# Side-chain replacements in a minibinder against a thioesterase domain-containing protein

The target is a thioesterase domain-containing protein.

Target sequence: MSDWFVHALRVRYQETDRMGVVYHANVLNWFEIGRTEWIRSLGVSYRKLEEAGLYLPVVEAEVRFHRPALYDDIVEVRTRPTDLTPTGIAFAYEIRRRNGESDGQPNDSDDGLAAGPAEGADAGELLASGRTRHAWLNARWKPCRLDRQAPEVYAVLERVCPARRNG

Starting binder sequence: HHPHPYYNHVPIIRVKLKPNFDDGDDKPKVELDVDVEPDDDEPSDDEIKLYLEFAKDVALYVLDKFLELLNR

Modelled complex:
Amino acid sequence: MSDWFVHALRVRYQETDRMGVVYHANVLNWFEIGRTEWIRSLGVSYRKLEEAGLYLPVVEAEVRFHRPALYDDIVEVRTRPTDLTPTGIAFAYEIRRRNGESDGQPNDSDDGLAAGPAEGADAGELLASGRTRHAWLNARWKPCRLDRQAPEVYAVLERVCPARRNG
Amino acid sequence: HHPHPYYNHVPIIRVKLKPNFDDGDDKPKVELDVDVEPDDDEPSDDEIKLYLEFAKDVALYVLDKFLELLNR
């Protein structure tokens, strides 16, 4: 199992309803942040790919909502690739509440955004989970092969994604 | 009892976008397949409304992101 790439953020009031509960649709925006930052951490950006005529739309999404996120929570957007082919990529996601951050007390919570995530059993309460699948498309809206269109990008992704085997 | 309606019975929302890439130079036509798997066999009317809102939000996210590409 690949390690989780973690991006932490603090929930803002504009992301919540009148009761301070995060709108469910915001989870999808958090998934997007996660995969965008994940690929950027590898030296690749969606913007540069799109400037080169390569697009990676979501073609499948699955979301499970476990617990609501709340205003001023620190949440971890955890992202990992689950499949890579020449024609697409898939991701898994977890949204987890970081422990001890919900009351807004001044402490070392800002350092928590800068610090790496807790690992294993200390990963925090699961709020949402899901998966997305994406297809590489060219500027003519046709499926295309990343290993041909941008072989250097594909090589980077191949090194960090699960092996493309029978399993 | 919690006031938030979805803390105990949160469904799985699945959306699959089905573009038809077979047409020549035309933009693909797109179908959505939306599936909701409830946590409970007999959801209340309020839970049904909530599940439909979730399904709508996920489906619109997927569709809007794809349509943004087609309009570039």
């Amino acid at each position: 199992m690949s390690d989780w790439f973690v991006h932490a953020l603090r929930v803002r009031y504009q992301e919540t309803d009148r009761m301070g509960v995060v709108y469910h649709a915001n989870v999808l925006n958090w998934f997007e942040i996660g995969r965008t930052e994940w690929i950027r951490s590898l030296g690749v950006s969606y913007r540069k790919l799109e400037e080169a005529g390569l697009y990676l739309p979501v073609v499948e999404a699955e979301v499970r909502f476990h617990r609501p996120a709340l205003y001023d929570d620190i949440v971890e957007v955890r992202t990992r690739p689950t499949d890579l082919t020449p024609t697409g990529i898939a991701f898994a996601y977890e949204i987890r509440r970081r422990n001890g951050e919900s009351d807004g007390q001044p402490n070392d919570s800002d350092d928590g955004l800068a610090a790496g995530p807790a690992e294993g059993a200390d990963a925090g309460e699961l709020l949402a989970s899901g998966r997305t699948r994406h297809a590489w498309l060219n500027a003519r809206w046709k499926p295309c092969r990343l290993d041909r269109q941008a072989p250097e990008v594909y090589a980077v992704l191949e090194r960090v994604c699960p092996a493309r085997r029978n399993g | 009892h919690h006031p938030h309606p979805y803390y105990n019975h949160v469904p799985i929302i699945r959306v699959k976008l089905k573009p038809n890439f077979d047409d020549g130079d035309d933009k693909p036509k797109v179908e959505l397949d939306v599936d909701v798997e409830p946590d409970d066999d007999e959801p209340s009317d309020d839970e049904i409304k909530l599940y439909l809102e979730f399904a709508k939000d996920v489906a619109l996210y997927v569709l809007d992101k794809f349509l943004e590409l087609l309009n570039r």

All structures and outcomes below are computed predictions, untested by experiment.

## Arginine in place of Lys27, asparagine in place of Phe54

Binder loop residue Lys27 touches target Trp141, and helical Phe54 rests against target His24 and Phe65. The predicted effect of this candidate is unfavorable for binding, so the starting design stands. Arg27 finds no stable partner, while Asn54 hydrogen-bonds to target His24 but leaves Phe65. Lost nonpolar contact may explain the decline.

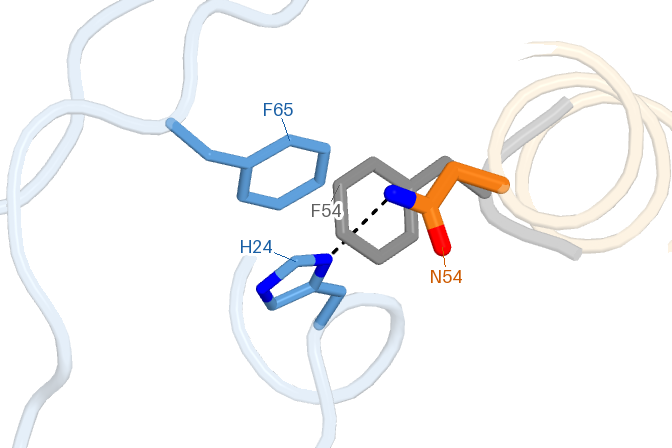
Asparagine in place of Phe54 near target His24 and Phe65, with the old side chain gray, the new one orange and target residues blue. Here and below, any dashes link polar atoms that lie close in one sampled model; the text counts only contacts that most of the models share.

## Asparagine in place of Phe66, methionine in place of Leu69

On the binder helix, Phe66 contacts target Pro57 and Leu137, and Leu69 contacts target Tyr55 and Pro57. Under these replacements, predicted affinity moves upward, and this becomes the best design so far. Asn66 keeps target Pro57 and hydrogen-bonds to the backbone of target Val58, while Met69 reaches target Leu56, Pro57 and Trp141. Binder Pro11 also pairs with target Phe65, although the binder loop leaves target Trp141. Satisfying a backbone polar group and fitting flexible methionine to a nonpolar patch could both help.

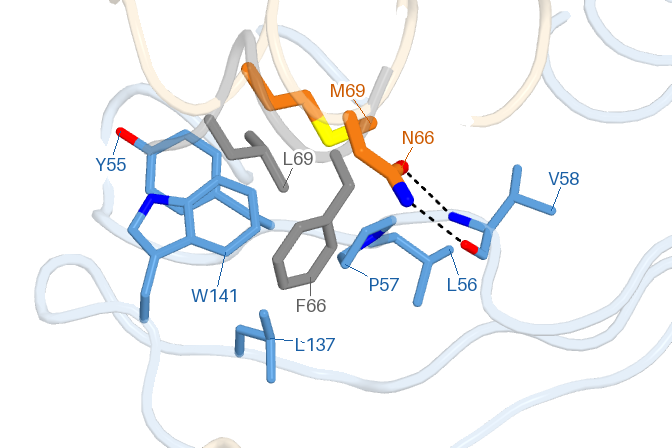
Asparagine in place of Phe66 and methionine in place of Leu69, near target Tyr55 through Val58, Leu137 and Trp141.

## Alanine in place of Pro11, aspartate in place of Asn66

Pro11, in the binder's first strand, meets target Phe65 through backbone and side chain; Asn66 bonds to the target Val58 backbone. The modeled complex suggests that this pair loosens binding, and it is dropped. The hydrogen bonds persist, but Ala11 loses the packing on target Phe65. That loss, or a charge beside target Pro57, may be responsible.

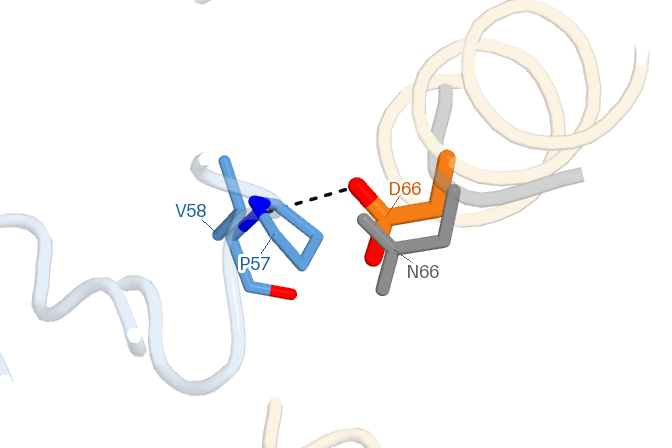
Aspartate in place of Asn66, near target Pro57 and Val58.

## Leucine in place of Pro3, arginine in place of Leu70

Binder loop residue Pro3 has no stable contact, and helical Leu70 lies against target Trp141. The resulting complex is predicted to be tighter, making this the best design so far. Leu3 only grazes target Arg67, and Arg70 stays on Trp141. Arginine can stack on aromatic rings, but these similar contacts do not explain the gain.

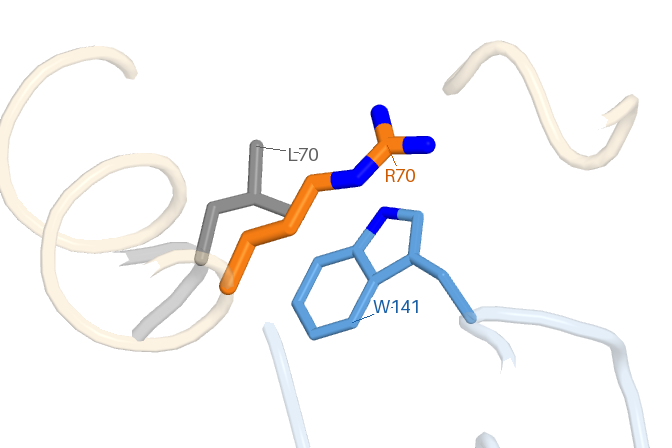
Arginine in place of Leu70, beside target Trp141.

## Lysine in place of Pro5, lysine in place of Tyr61

Binder loop residue Pro5 lacks a steady partner; helical Tyr61 hydrogen-bonds to target Asn29, Glu32 and the Leu28 backbone. When both lysines are introduced, predicted binding holds steady, and neither is kept. Lys5 brushes target Arg67 and Pro68, and Lys61 lies against target Ala25 and Leu28. Binder Lys65 now bonds to target Asn29, possibly compensating for the tyrosine.

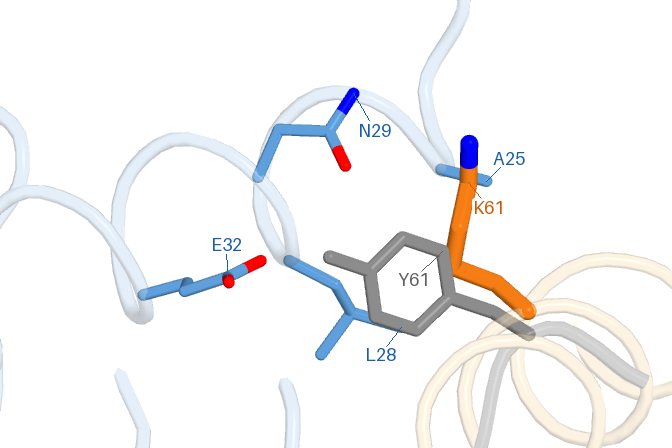
Lysine in place of Tyr61, near target Ala25, Leu28, Asn29 and Glu32.

## Phenylalanine in place of His9, proline in place of Phe21

In the binder's loops, His9 grazes target Phe65, while Phe21 contacts target Leu137, Pro143 and, through its backbone, Lys142. The predicted interaction is essentially unaffected, and the candidate is set aside. Phe9 remains peripheral and Pro21 loses steady contact, suggesting that this loop's packing contributes little.

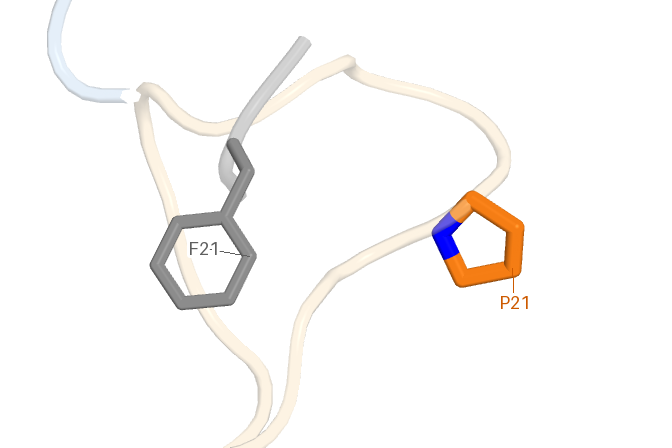
Proline in place of Phe21, with the old binder overlaid on the new pose and no target residue close enough to draw.

## Alanine in place of Ile13, serine in place of Asp23

Binder strand residue Ile13 pairs with the target Val63 backbone and touches target Phe65; loop residue Asp23 has no stable contact. The computed effect is unfavorable for binding, so both are discarded. Ser23 skims target Lys142. Ala13 keeps the backbone bond but cannot reach target Phe65, the likelier cause.

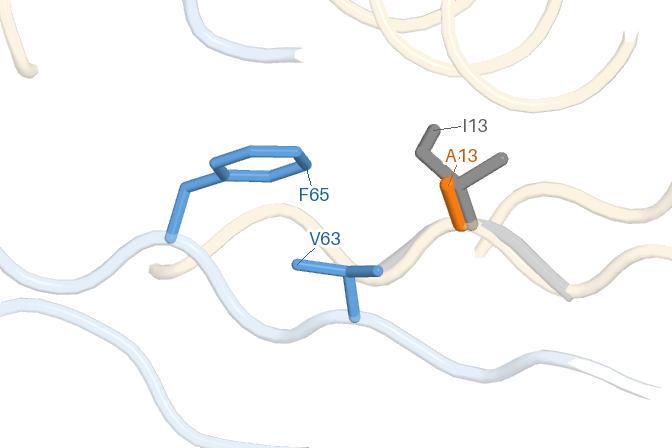
Alanine in place of Ile13, near target Val63 and Phe65.

## Isoleucine in place of Glu37, methionine in place of Tyr61

Glu37, in the binder's second strand, forms a salt bridge with target Arg64; Tyr61 bonds to the target helix. Under these replacements, predicted affinity does not move appreciably, and neither is retained. Ile37 loses the bridge, Met61 contacts target Ala25 and Leu28, and binder Lys65 again engages target Asn29. Both original side chains appear dispensable.

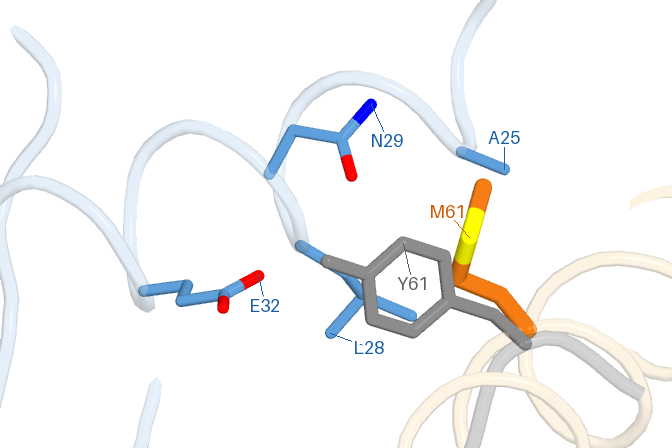
Methionine in place of Tyr61, near target Ala25, Leu28, Asn29 and Glu32.

## Methionine in place of Ile13, tryptophan in place of Asn66

Binder Ile13 covers target Phe65, and Asn66 bonds to the target Val58 backbone. The modeled complex suggests no real change in binding, so the best design so far stands. Met13 preserves the contacts of isoleucine. Trp66 gives up the hydrogen bond but spans target Pro57, Val59, Leu137 and Trp141, perhaps an even trade.

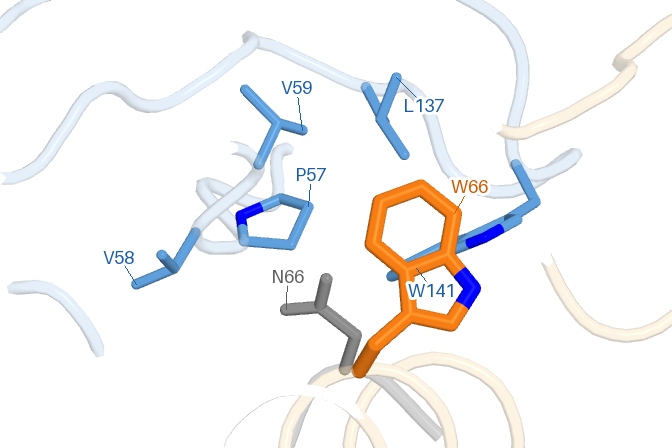
Tryptophan in place of Asn66, near target Pro57, Val58, Val59, Leu137 and Trp141.

## Methionine in place of Phe54, lysine in place of Tyr61

Binder Phe54 contacts target His24 and Phe65, and Tyr61 contacts target Leu28, Asn29 and Glu32. The modeled complex is likely no tighter or looser, and the candidate is not adopted. Lys61 behaves as before. Met54 keeps both partners, suggesting that nonpolar bulk suffices without an aromatic ring.

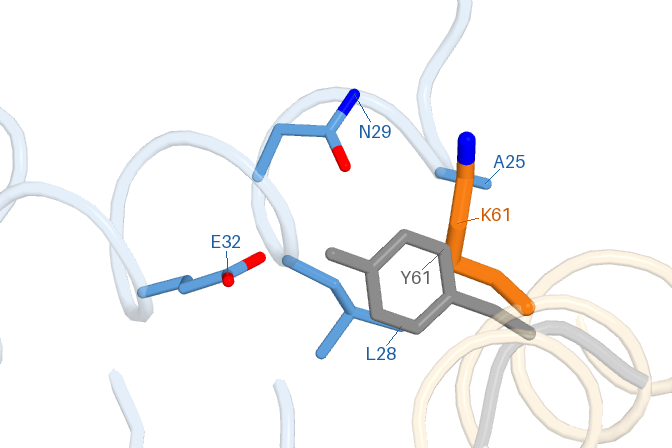
Lysine in place of Tyr61, shown with target Ala25, Leu28, Asn29 and Glu32.

## Tyrosine in place of Phe21, alanine in place of Arg70

Binder Phe21 touches target Leu137, Lys142 and Pro143, and Arg70 touches target Trp141. When this pair is introduced, predicted binding stays level, and neither is kept. Tyr21 only brushes target Pro143, while Ala70 still meets Trp141. Arginine therefore seems unnecessary for that contact.

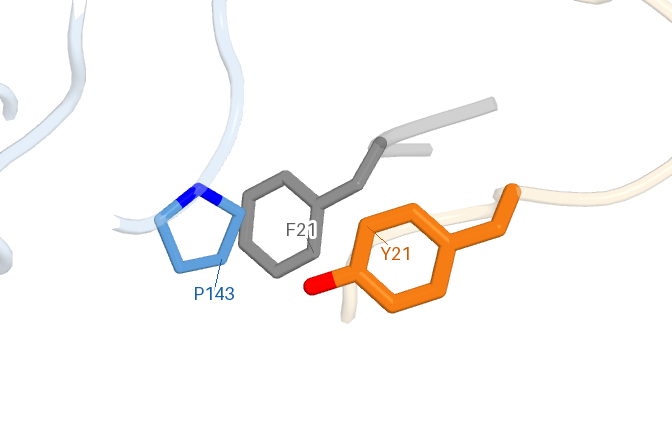
Tyrosine in place of Phe21 near target Pro143, with the old binder overlaid on the new pose.

## Proline in place of Lys16, lysine in place of Glu37

In the binder's strands, Lys16 lies against target Glu60 and Glu37 pairs with target Arg64. The predicted interaction suffers greatly, and both are dropped. Pro16 scarcely reaches target Val59 and Glu60, and Lys37 has no stable partner. Because isoleucine at 37 was tolerated, losing the salt bridge seems insufficient as a cause. Proline, lacking a backbone NH, may disrupt the strand, and lysine may repel target Arg64.

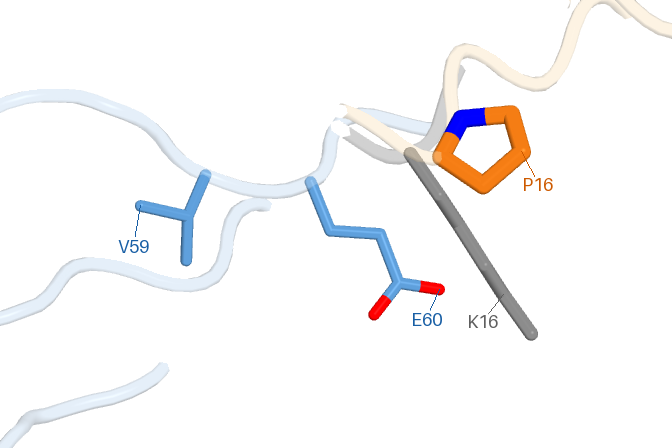
Proline in place of Lys16, near target Val59 and Glu60.

## Arginine in place of Lys16, valine in place of Glu53

Binder Lys16 contacts target Glu60, and helical Glu53 grazes target His24. The computed effect is neutral for binding, and neither is carried forward. Both contacts persist, consistent with arginine preserving a long, positive side chain and position 53 being peripheral.

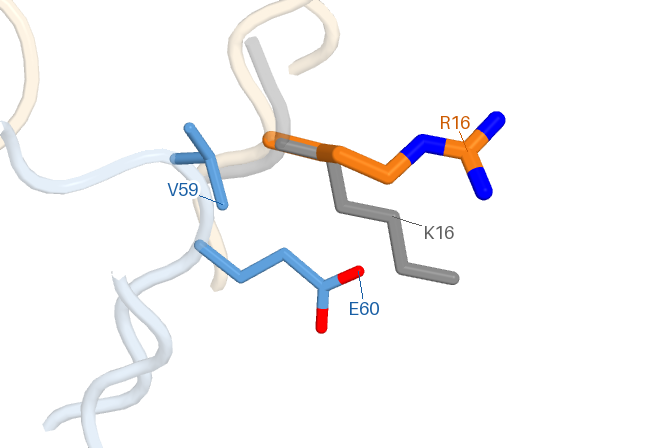
Arginine in place of Lys16, near target Val59 and Glu60.

## Methionine in place of Leu17, phenylalanine in place of Tyr61

Binder strand residue Leu17 pairs with and rests on target Val59; Tyr61 hydrogen-bonds to the target helix. Under these replacements, predicted affinity stays about the same, and the candidate is set aside. Met17 keeps only the backbone bond, and Phe61 contacts target Leu28 and Asn29 without hydrogen bonds. Every tested residue at 61 touches target Leu28, which may be what matters.

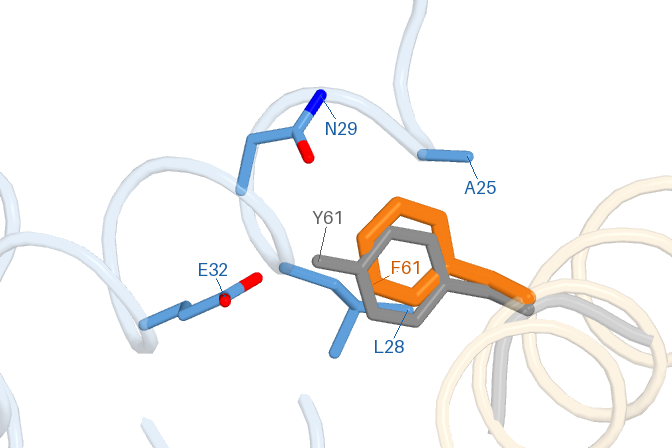
Phenylalanine in place of Tyr61, near target Ala25, Leu28, Asn29 and Glu32.

## Proline in place of Val34, methionine in place of Phe54

Val34, in the binder's second strand, has no stable target contact; Phe54 touches target His24 and Phe65. The modeled complex suggests that this pair loosens binding sharply, and it is discarded. Met54 keeps both contacts and was tolerated earlier. This implicates Pro34, which stays off the target but may distort the binder's sheet.

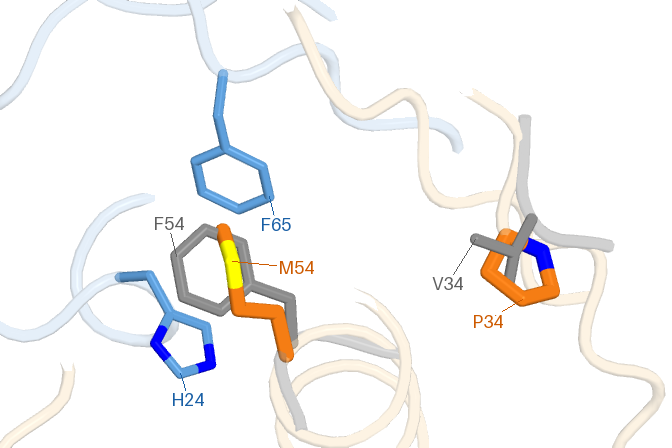
Methionine in place of Phe54 and proline in place of Val34, with target His24 and Phe65.

## Asparagine in place of Asp23, lysine in place of Met69

Binder Asp23 has no steady partner, while Met69 spans target Tyr55, Leu56, Pro57 and Trp141. The resulting complex is predicted to be much looser, so neither is kept. Asn23 stays off the target. Lys69 gains a salt bridge with target Glu50 but retains only Trp141 from the nonpolar patch, probably a poor exchange.

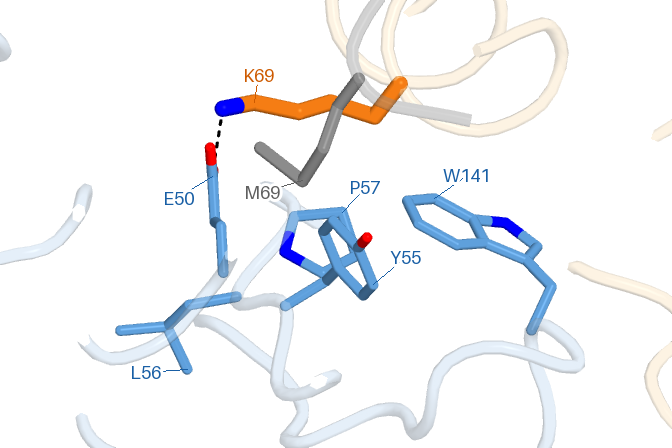
Lysine in place of Met69, near target Glu50, Tyr55, Leu56, Pro57 and Trp141.

## Phenylalanine in place of Val10, glutamate in place of Asp57

Binder strand residue Val10 contacts target Arg64 and His66, and helical Asp57 hydrogen-bonds to target His24. When this pair is introduced, predicted binding declines steeply, and both are dropped. Phe10 keeps only target His66, and Glu57 loses the hydrogen bond, with binder Tyr6 engaging target His24 instead. Either larger side chain may fit poorly.

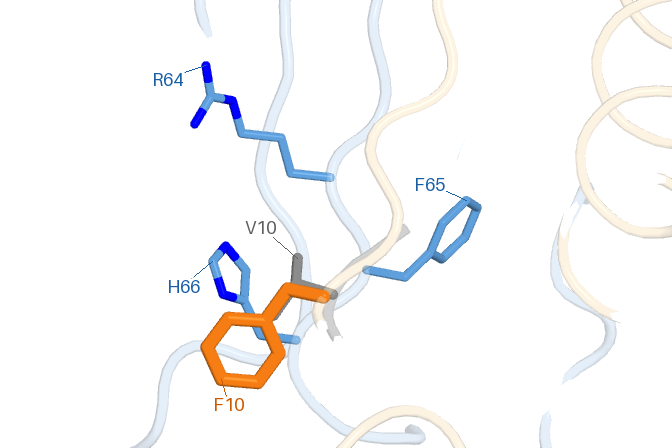
Phenylalanine in place of Val10, near target Arg64, Phe65 and His66.

## The final design and what the target favors

The best design overall carries leucine in place of Pro3, asparagine in place of Phe66, methionine in place of Leu69 and arginine in place of Leu70. It is predicted to bind far better than the starting design, with a confidently modeled interface.

Final binder sequence: HHLHPYYNHVPIIRVKLKPNFDDGDDKPKVELDVDVEPDDDEPSDDEIKLYLEFAKDVALYVLDKNLEMRNR

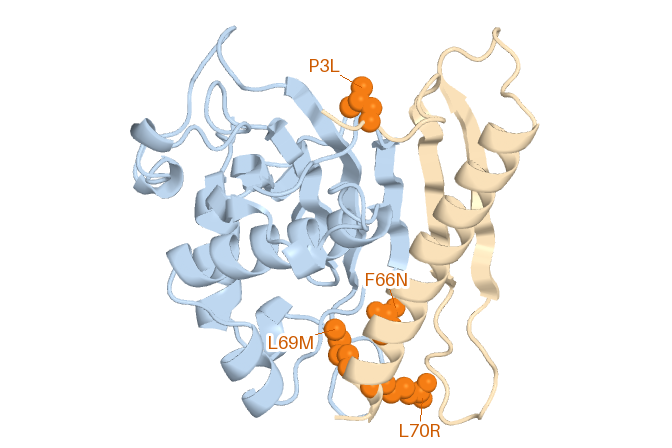
The final complex, with the target pale blue, the binder pale orange and side chains that differ from the start as orange spheres.

The predictions favor a binder strand whose residues 11, 13, 15 and 17 pair with the backbone of target Phe65, Val63, Ala61 and Val59. They also favor nonpolar cover for target Phe65, from binder Pro11, isoleucine or methionine at 13, and phenylalanine or methionine at 54.

On the binder helix, methionine at 69 suits the target patch of Tyr55, Leu56, Pro57 and Trp141. Position 66 accepts either asparagine for a backbone hydrogen bond or tryptophan for broad packing. Position 61 accepts varied long or aromatic side chains against target Leu28, and positions 21 and 70 appear permissive.

Because replacements came in pairs, individual causes remain inferences. With that caveat, the predictions favor keeping compact Val10 and Asp57, and avoiding proline at binder strand positions 16 and 34, lysine at 37, charge at 66 or 69, and small side chains over target Phe65.